# Reading a nanobody interface: a type III secretion protein

Target, a type III secretion protein from Enterobacterales (possibly one domain of it): MKLPDSLAALESVHVVKMRSDRLILDVAEQRAWCSCFPQGVCIAMDTGLTVSDVDWLQRVCLWFASVPTCVNDSLLVESERLFLLRLNRTTFSTQEWEASLSKQQDIADWLIRFGEKSGLLLHPHSGA

Starting binder, a nanobody (VHH): EVQLVESGGGVVQPGGSLRLSCVASRIVFRFYSMAWYRQTPGNQRDWLATIRANGIPTYADSVKGRFTVSRDNAKNTVYLQMNSLRPEDTALYYCRDNILGYWGQGTLVTVSS

Here is the predicted structure of the unmutated complex.
């Protein structure tokens, strides 16, 4: 698996490790992974939050439903860790990738702050 | 409803400085990344700077080294310090909440010799 050239060109993006089904990245020091499909590229950012509170997760899902600019964003809980997923087009330019990753980081920052306010635990790195 | 109010615009000589402010209400301000944009007539709004919720700033190449973005979470305010102003910096300046997508009304900056 290989990053799109326009994504790989960003100074903030570093490949940390290659797996058969995903690339492990650092994006401006935020741990993430990339999965590539014919129609799109999924970037999953590791929030570091441990999620065991269904009520908290439901409140976040309601927030997402109320924010039209988050239509390409979704949540994944993997091994009790919360990831923020964003679907991107394979044809994005470098400028489009920069804008998309920046927006995804902004949303991840929001999740982290809301999680901290709610007493969720932060863990710095995912082993995935 | 989120409300963003910019202030601090005015008329300044080339090489001068101005500090813009944007006060946010009806959001939990400390959770949101905030950005500054500017617009000249007939053009799209140009991104200038973003300050993340964690306080890390980023800048467009055109203003790097001259403009500084900062935030005061206690005052729900984001600032843009503009130094070494040039005539081409003349524009309507907007702040924006990057997640919800709300815009302020803008504050006019005129740099004229």
């Amino acid at each position: 698996m290989k990053l799109p050239d326009s994504l790989a060109a960003l100074e903030s993006v570093h490949v940390v490790k290659m797996r058969s089904d995903r690339l492990i990245l650092d994006v401006a020091e935020q741990r993430a992974w990339c999965s590539c499909f014919p129609q799109g590229v999924c970037i999953a950012m590791d929030t570091g939050l441990t999620v065991s509170d269904v009520d908290w997760l439901q409140r976040v899902c309601l927030w997402f439903a109320s924010v039209p600019t988050c239509v390409n964003d979704s949540l994944l809980v993997e091994s009790e860790r919360l990831f923020l997923l964003r679907l991107n087009r394979t044809t994005f330019s470098t400028q489009e990738w920069e804008a998309s990753l920046s927006k995804q980081q902004d949303i991840a920052d929001w999740l982290i702050r809301f999680g901290e306010k709610s007493g969720l635990l932060l863990h710095p790195h995912s082993g995935a | 409803e989120v409300q963003l109010v910019e202030s601090g615009g005015g008329v300044v000589q080339p090489g001068g400085s101005l500090r813009l402010s944007c006060v946010a209400s009806r959001i939990v301000f400390r959770f949101y990344s905030m950005a500054w944009y500017r617009q000249t007539p007939g053009n799209q709004r140009d991104w200038l700077a973003t300050i993340r919720a964690n306080g890390i700033p980023t800048y467009a190449d055109s203003v790097k080294g001259r403009f500084t973005v900062s935030r005061d979470n206690a005052k729900n305010t984001v600032y843009l310090q503009m130094n070494s102003l040039r005539p081409e910096d003349t524009a309507l300046y907007y702040c924006r909440d990057n997640i919800l997508g709300y815009w302020g009304q803008g504050t006019l900056v005129t740099v004229s010799s």

Residues are numbered sequentially along each chain, without an antibody numbering scheme. Every structure and binding effect described here is a computed prediction, and none is measured.

The site is mostly helical, including the target's W63 and a stretch from K103 to K117, with loop residues V67 and T69 nearby. In the starting binder's CDR1, F31 rests against target W110, R113, F114 and K117, Y32 meets W110, and S33 meets D106. In CDR2, R52 pairs with target D109, and the A53 backbone hydrogen-bonds to R113. In CDR3, N98 hydrogen-bonds to target D106, I99 sits among W63, D106, I107 and W110, and L100 touches V67.

Every replacement is in the binder, and each mutant is made from, and compared with, the best design so far.

## Mutant 1: S33D

Q: How would you characterise the effect of S33D on binding?

A: It is very unfavourable in the prediction. Binder S33 lies against target D106 and hydrogen-bonds to it, whereas the mutant has no reliable bound position. Aspartate would put one negative charge beside another, a likely source of repulsion. The starting design stays.

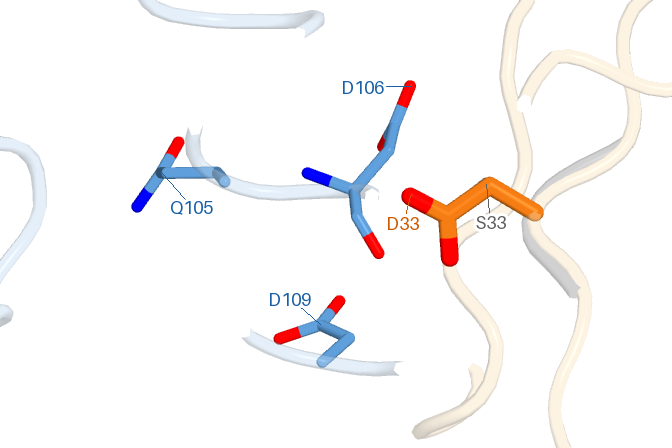
S33D laid onto the earlier design's pose near target Q105, D106 and D109, with the old side chain gray, the new one orange and target residues blue. These views use one predicted model apiece and draw its polar contacts as dashes; the text follows the consensus of the predictions, so the two can differ.

## Mutant 2: F31D+R52K

Q: Should I worry about F31D+R52K, or welcome it?

A: Worry: binding is predicted to worsen sharply. The complex becomes too uncertain to assign contacts. Aspartate removes the ring that covers target W110 and F114, while lysine keeps the charge of binder R52 but may not reproduce its salt bridge to target D109. Either could be responsible, and both are dropped.

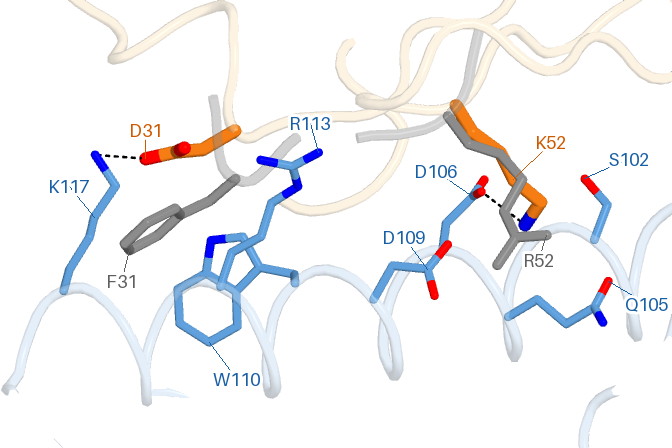
F31D+R52K, with target residues including Q105, D109, W110 and R113.

## Mutant 3: P57L

Q: Would P57L bind better or worse than the best design so far?

A: Worse, according to the model. Neither proline nor leucine at this CDR2 position keeps a steady contact with the target, so contacts do not explain the loss. Proline restricts the backbone and may help hold the loop's shape. P57 is retained.

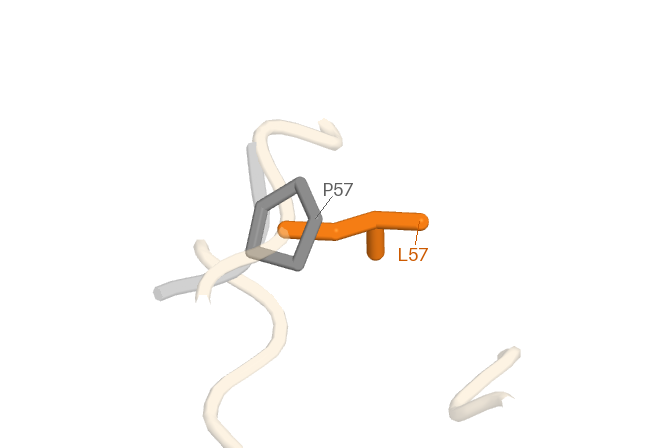
P57L, with no target residue close enough to be drawn.

## Mutant 4: Y32F

Q: What is the binding outcome of Y32F?

A: A large predicted reduction. Binder Y32 both presses against target W110 and hydrogen-bonds to it, and with phenylalanine the model finds no convincing placement. Only the hydroxyl is removed, which suggests that a ring alone is insufficient here. Tyrosine stays.

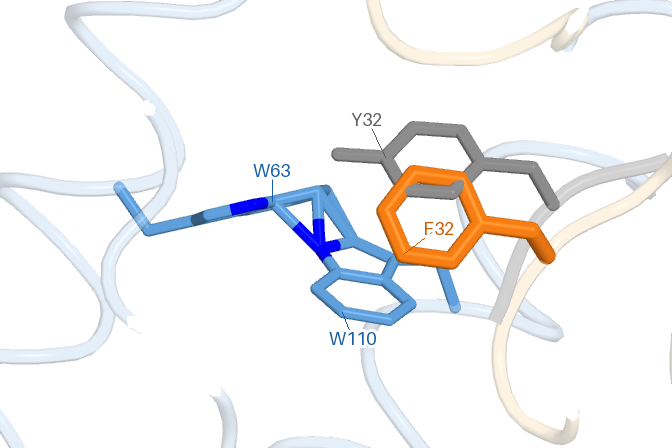
Y32F beside target W63 and W110.

## Mutant 5: R52T+I99E

Q: A quick check on R52T+I99E: gain, loss or wash?

A: A heavy computed loss, with no dependable bound arrangement. Threonine in CDR2 cannot form the salt bridge that R52 makes with target D109. Glutamate in CDR3 would bring a charge among the target's hydrophobic W63, I107 and W110, close to acidic D106. Both are plausible causes, and neither is kept.

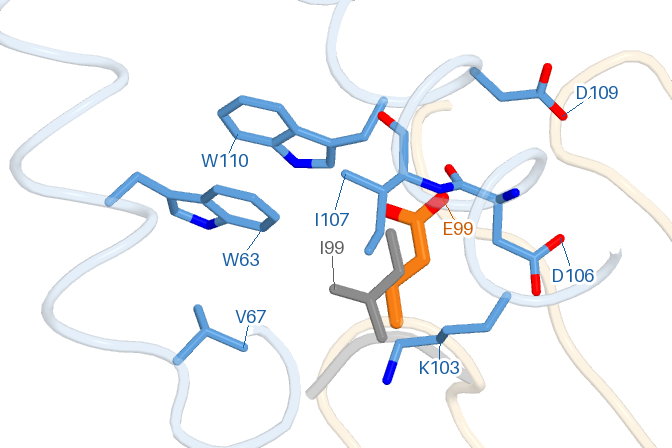
I99E laid onto the earlier design's pose, with target residues including W63, D106, I107 and W110.

## Mutant 6: S33R

Q: Could you help me understand how S33R affects recognition of the target?

A: Recognition is expected to suffer badly. Arginine could in principle pair with target D106, the serine's hydrogen-bond partner, yet no trustworthy complex emerges. Since both charges fare poorly at binder position 33, the spot may simply need a small, neutral side chain. Serine remains.

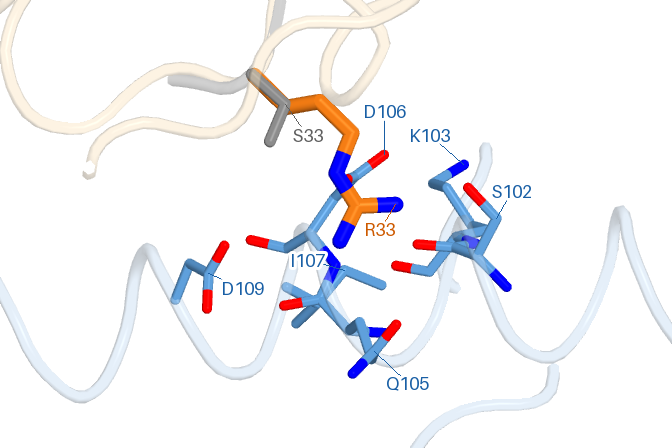
S33R laid onto the earlier design's pose, with target residues including Q105, D106 and D109.

## Mutant 7: F31Y+L100R

Q: How would you describe the effect of F31Y+L100R on binding?

A: Strongly unfavourable, as modelled, and the binder's position becomes unclear. Tyrosine adds a hydroxyl to the CDR1 ring beside target W110 and F114. Arginine puts a charge where binder L100 makes a nonpolar contact with target V67. The pair does not reveal which matters more, and it is discarded.

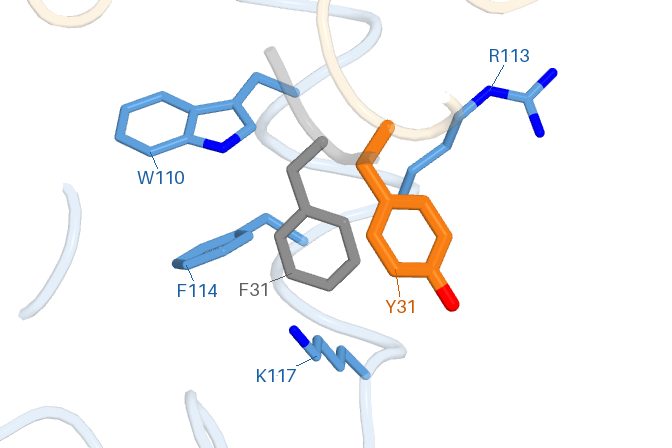
F31Y near target W110, R113, F114 and K117.

## Mutant 8: Y32W

Q: Is Y32W a cause for concern or for optimism?

A: Concern, because predicted binding falls steeply. Tryptophan is aromatic and can donate a hydrogen bond, but it is bulkier and holds its donor elsewhere. No credible pose takes the place of tyrosine's contact with target W110. Together with Y32F, this suggests that both ring shape and hydroxyl placement matter, and Y32 stays.

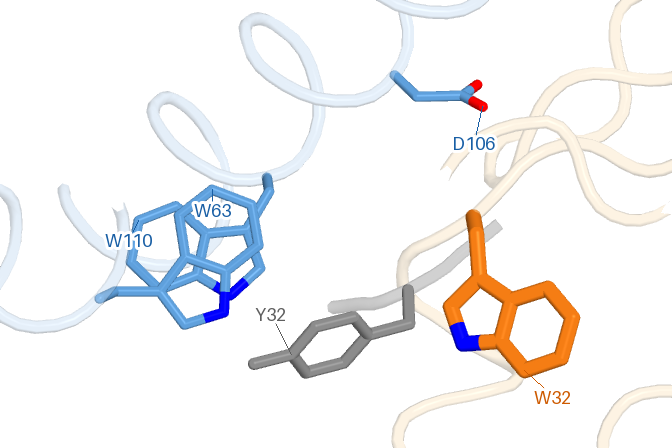
Y32W near target W63, D106 and W110.

## Mutant 9: F31S+Y32K

Q: Does F31S+Y32K bind better or worse than the best design so far?

A: Much worse in the prediction, with the docking left unresolved. Both CDR1 rings that meet target W110 disappear, exchanged for a small polar group and a flexible positive one. Lost aromatic packing is a reasonable explanation, though the effects cannot be separated. The starting design stands.

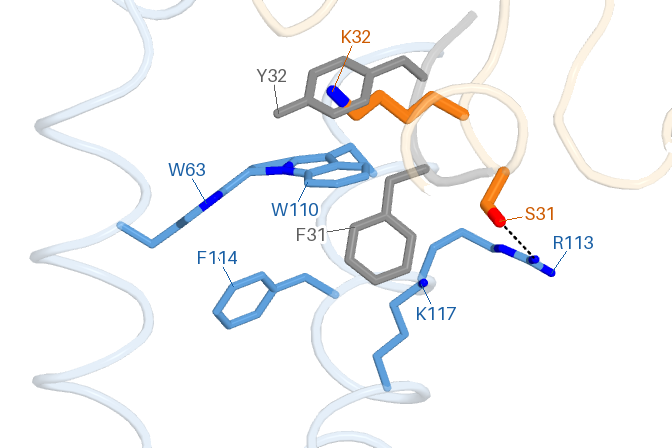
F31S+Y32K, with target W63, W110, R113, F114 and K117.

## Mutant 10: F31M+N54H

Q: What happens to binding with F31M+N54H?

A: The model gives a large reduction and cannot place the binder securely. Methionine is hydrophobic but lacks the flat face that F31 presents to target W110 and F114. Histidine replaces a CDR2 asparagine that only grazes target D109 and R113. The more extensive contacts of F31 make its loss the likelier cause, but that is untested. Neither replacement is kept.

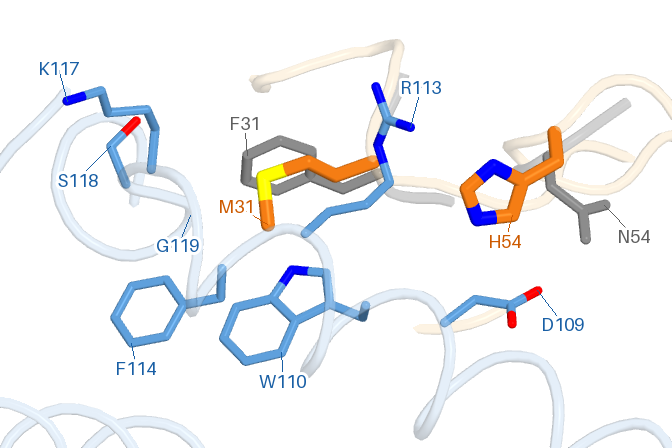
F31M+N54H, with target residues including D109, W110, R113 and F114.

## Mutant 11: N54R

Q: Is N54R a gain, a loss or a wash?

A: A predicted gain. Where the binder's asparagine only brushes target D109 and R113, arginine lies against D109 and forms a salt bridge with it. Its length and positive charge appear to turn a marginal contact into a useful one. N54R is carried forward as the best design so far.

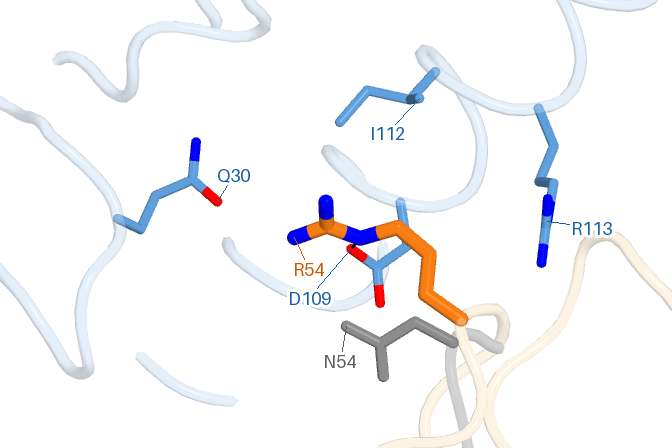
N54R near target Q30, D109, I112 and R113.

## Mutant 12: R30S+F31S

Q: How does R30S+F31S change the way the binder recognises the target?

A: Computed recognition suffers greatly, and no well-defined complex remains. Binder R30 has only slight contact with target R113 and K117, whereas F31 sits against both, along with W110 and F114. Losing the ring probably matters more, although F31 is not changed alone. The N54R design stays.

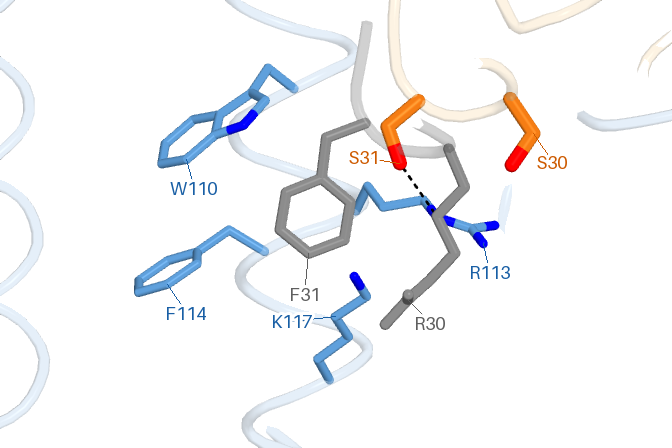
R30S+F31S near target W110, R113, F114 and K117.

## Mutant 13: R52K+I99V

Q: How would you sum up the effect of R52K+I99V on binding?

A: It is predicted to be very unfavourable, leaving the binding mode uncertain. Lysine has less reach and fewer hydrogen-bond donors than the arginine that touches target Q105 and pairs with D109. Valine trims one carbon from the CDR3 side chain facing target W63, I107 and W110. Both changes are conservative, and this mutant alone cannot apportion the loss. The N54R design is retained.

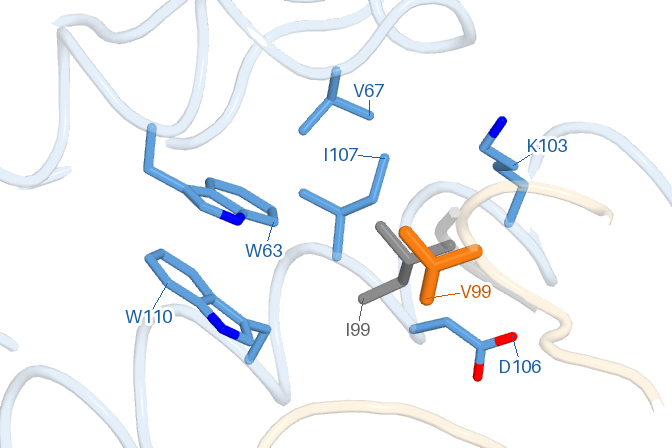
I99V, with target residues including W63, D106, I107 and W110.

## Mutant 14: Y32L+R54D

Q: Should Y32L+R54D make me uneasy or hopeful?

A: Uneasy, since binding is expected to weaken greatly. The model offers no firm pose. Leucine gives up the ring and hydroxyl that binder Y32 presents to target W110, and aspartate turns the attraction between binder R54 and target D109 into a likely repulsion. Both fit the earlier results, and both are dropped.

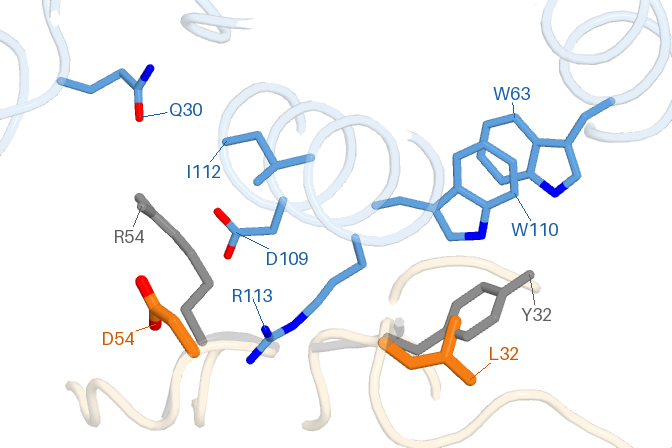
Y32L+R54D laid onto the earlier design's pose, with target residues including W63, D109, W110 and R113.

## Mutant 15: I99V+G101E

Q: Would I99V+G101E bind better or worse than the best design so far?

A: Much better, by prediction. In CDR3, G101 has no lasting target contact, but glutamate settles against target T69 and forms a salt bridge with K103. Valine loses isoleucine's contact with target W110 while keeping W63, D106, I107 and the backbone hydrogen bond to T69. The backbones of binder V99 and N98 now also hydrogen-bond to target K103. Binder N98 gains packing against target D106, and binder R54 against target I112.

The new salt bridge is an appealing explanation, but neither replacement is tested alone. Valine is evidently tolerated in this setting, which makes R52K the likelier problem in mutant 13. Both new replacements are kept.

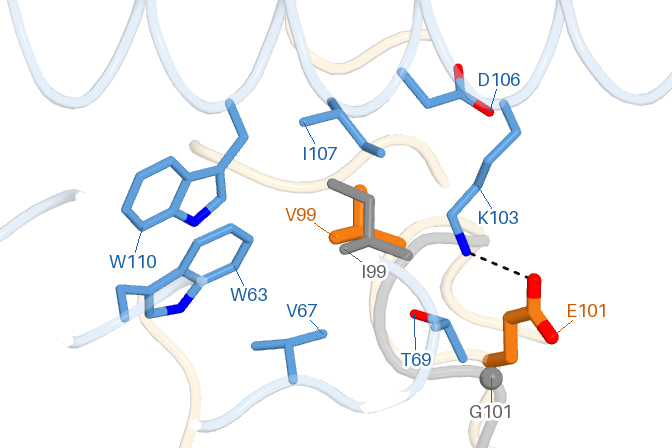
I99V+G101E, with target residues including W63, T69, K103 and I107.

## The resulting design

The best design overall is N54R+I99V+G101E: EVQLVESGGGVVQPGGSLRLSCVASRIVFRFYSMAWYRQTPGNQRDWLATIRARGIPTYADSVKGRFTVSRDNAKNTVYLQMNSLRPEDTALYYCRDNVLEYWGQGTLVTVSS

Its modelled interface is confident, and it is predicted to bind far better than the starting design.

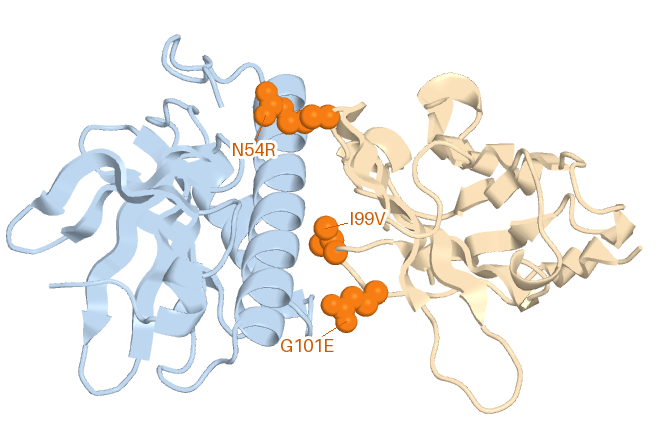
The whole final complex, with the target pale blue, the binder pale orange and the side chains that differ from the start as orange spheres.

## What this target wants

The predictions favour aromatic side chains against target W110 and F114, supplied by binder F31 and Y32. The case is most direct for Y32, where even phenylalanine and tryptophan fare badly. Every mutant lacking F31 also loses, though each carries a second change.

Target D106 appears to suit small, neutral hydrogen-bonding partners, here binder S33 and N98. Around target D109, the predictions favour arginine at binder positions 52 and 54, although R54 ends up packing against target D109 and I112 without a clear salt bridge. In CDR3, they favour a branched hydrophobic residue at 99 facing target W63 and I107, leucine at 100 beside V67, and glutamate at 101 reaching K103, the last supported only together with V99.

The predictions argue against a charged residue at binder position 33, against removing the CDR1 rings, and against leucine in place of P57, despite its lack of target contact. On the weaker evidence of paired replacements, they also discourage replacing R52, putting an acid at 54 or 99, and adding a positive charge at 100.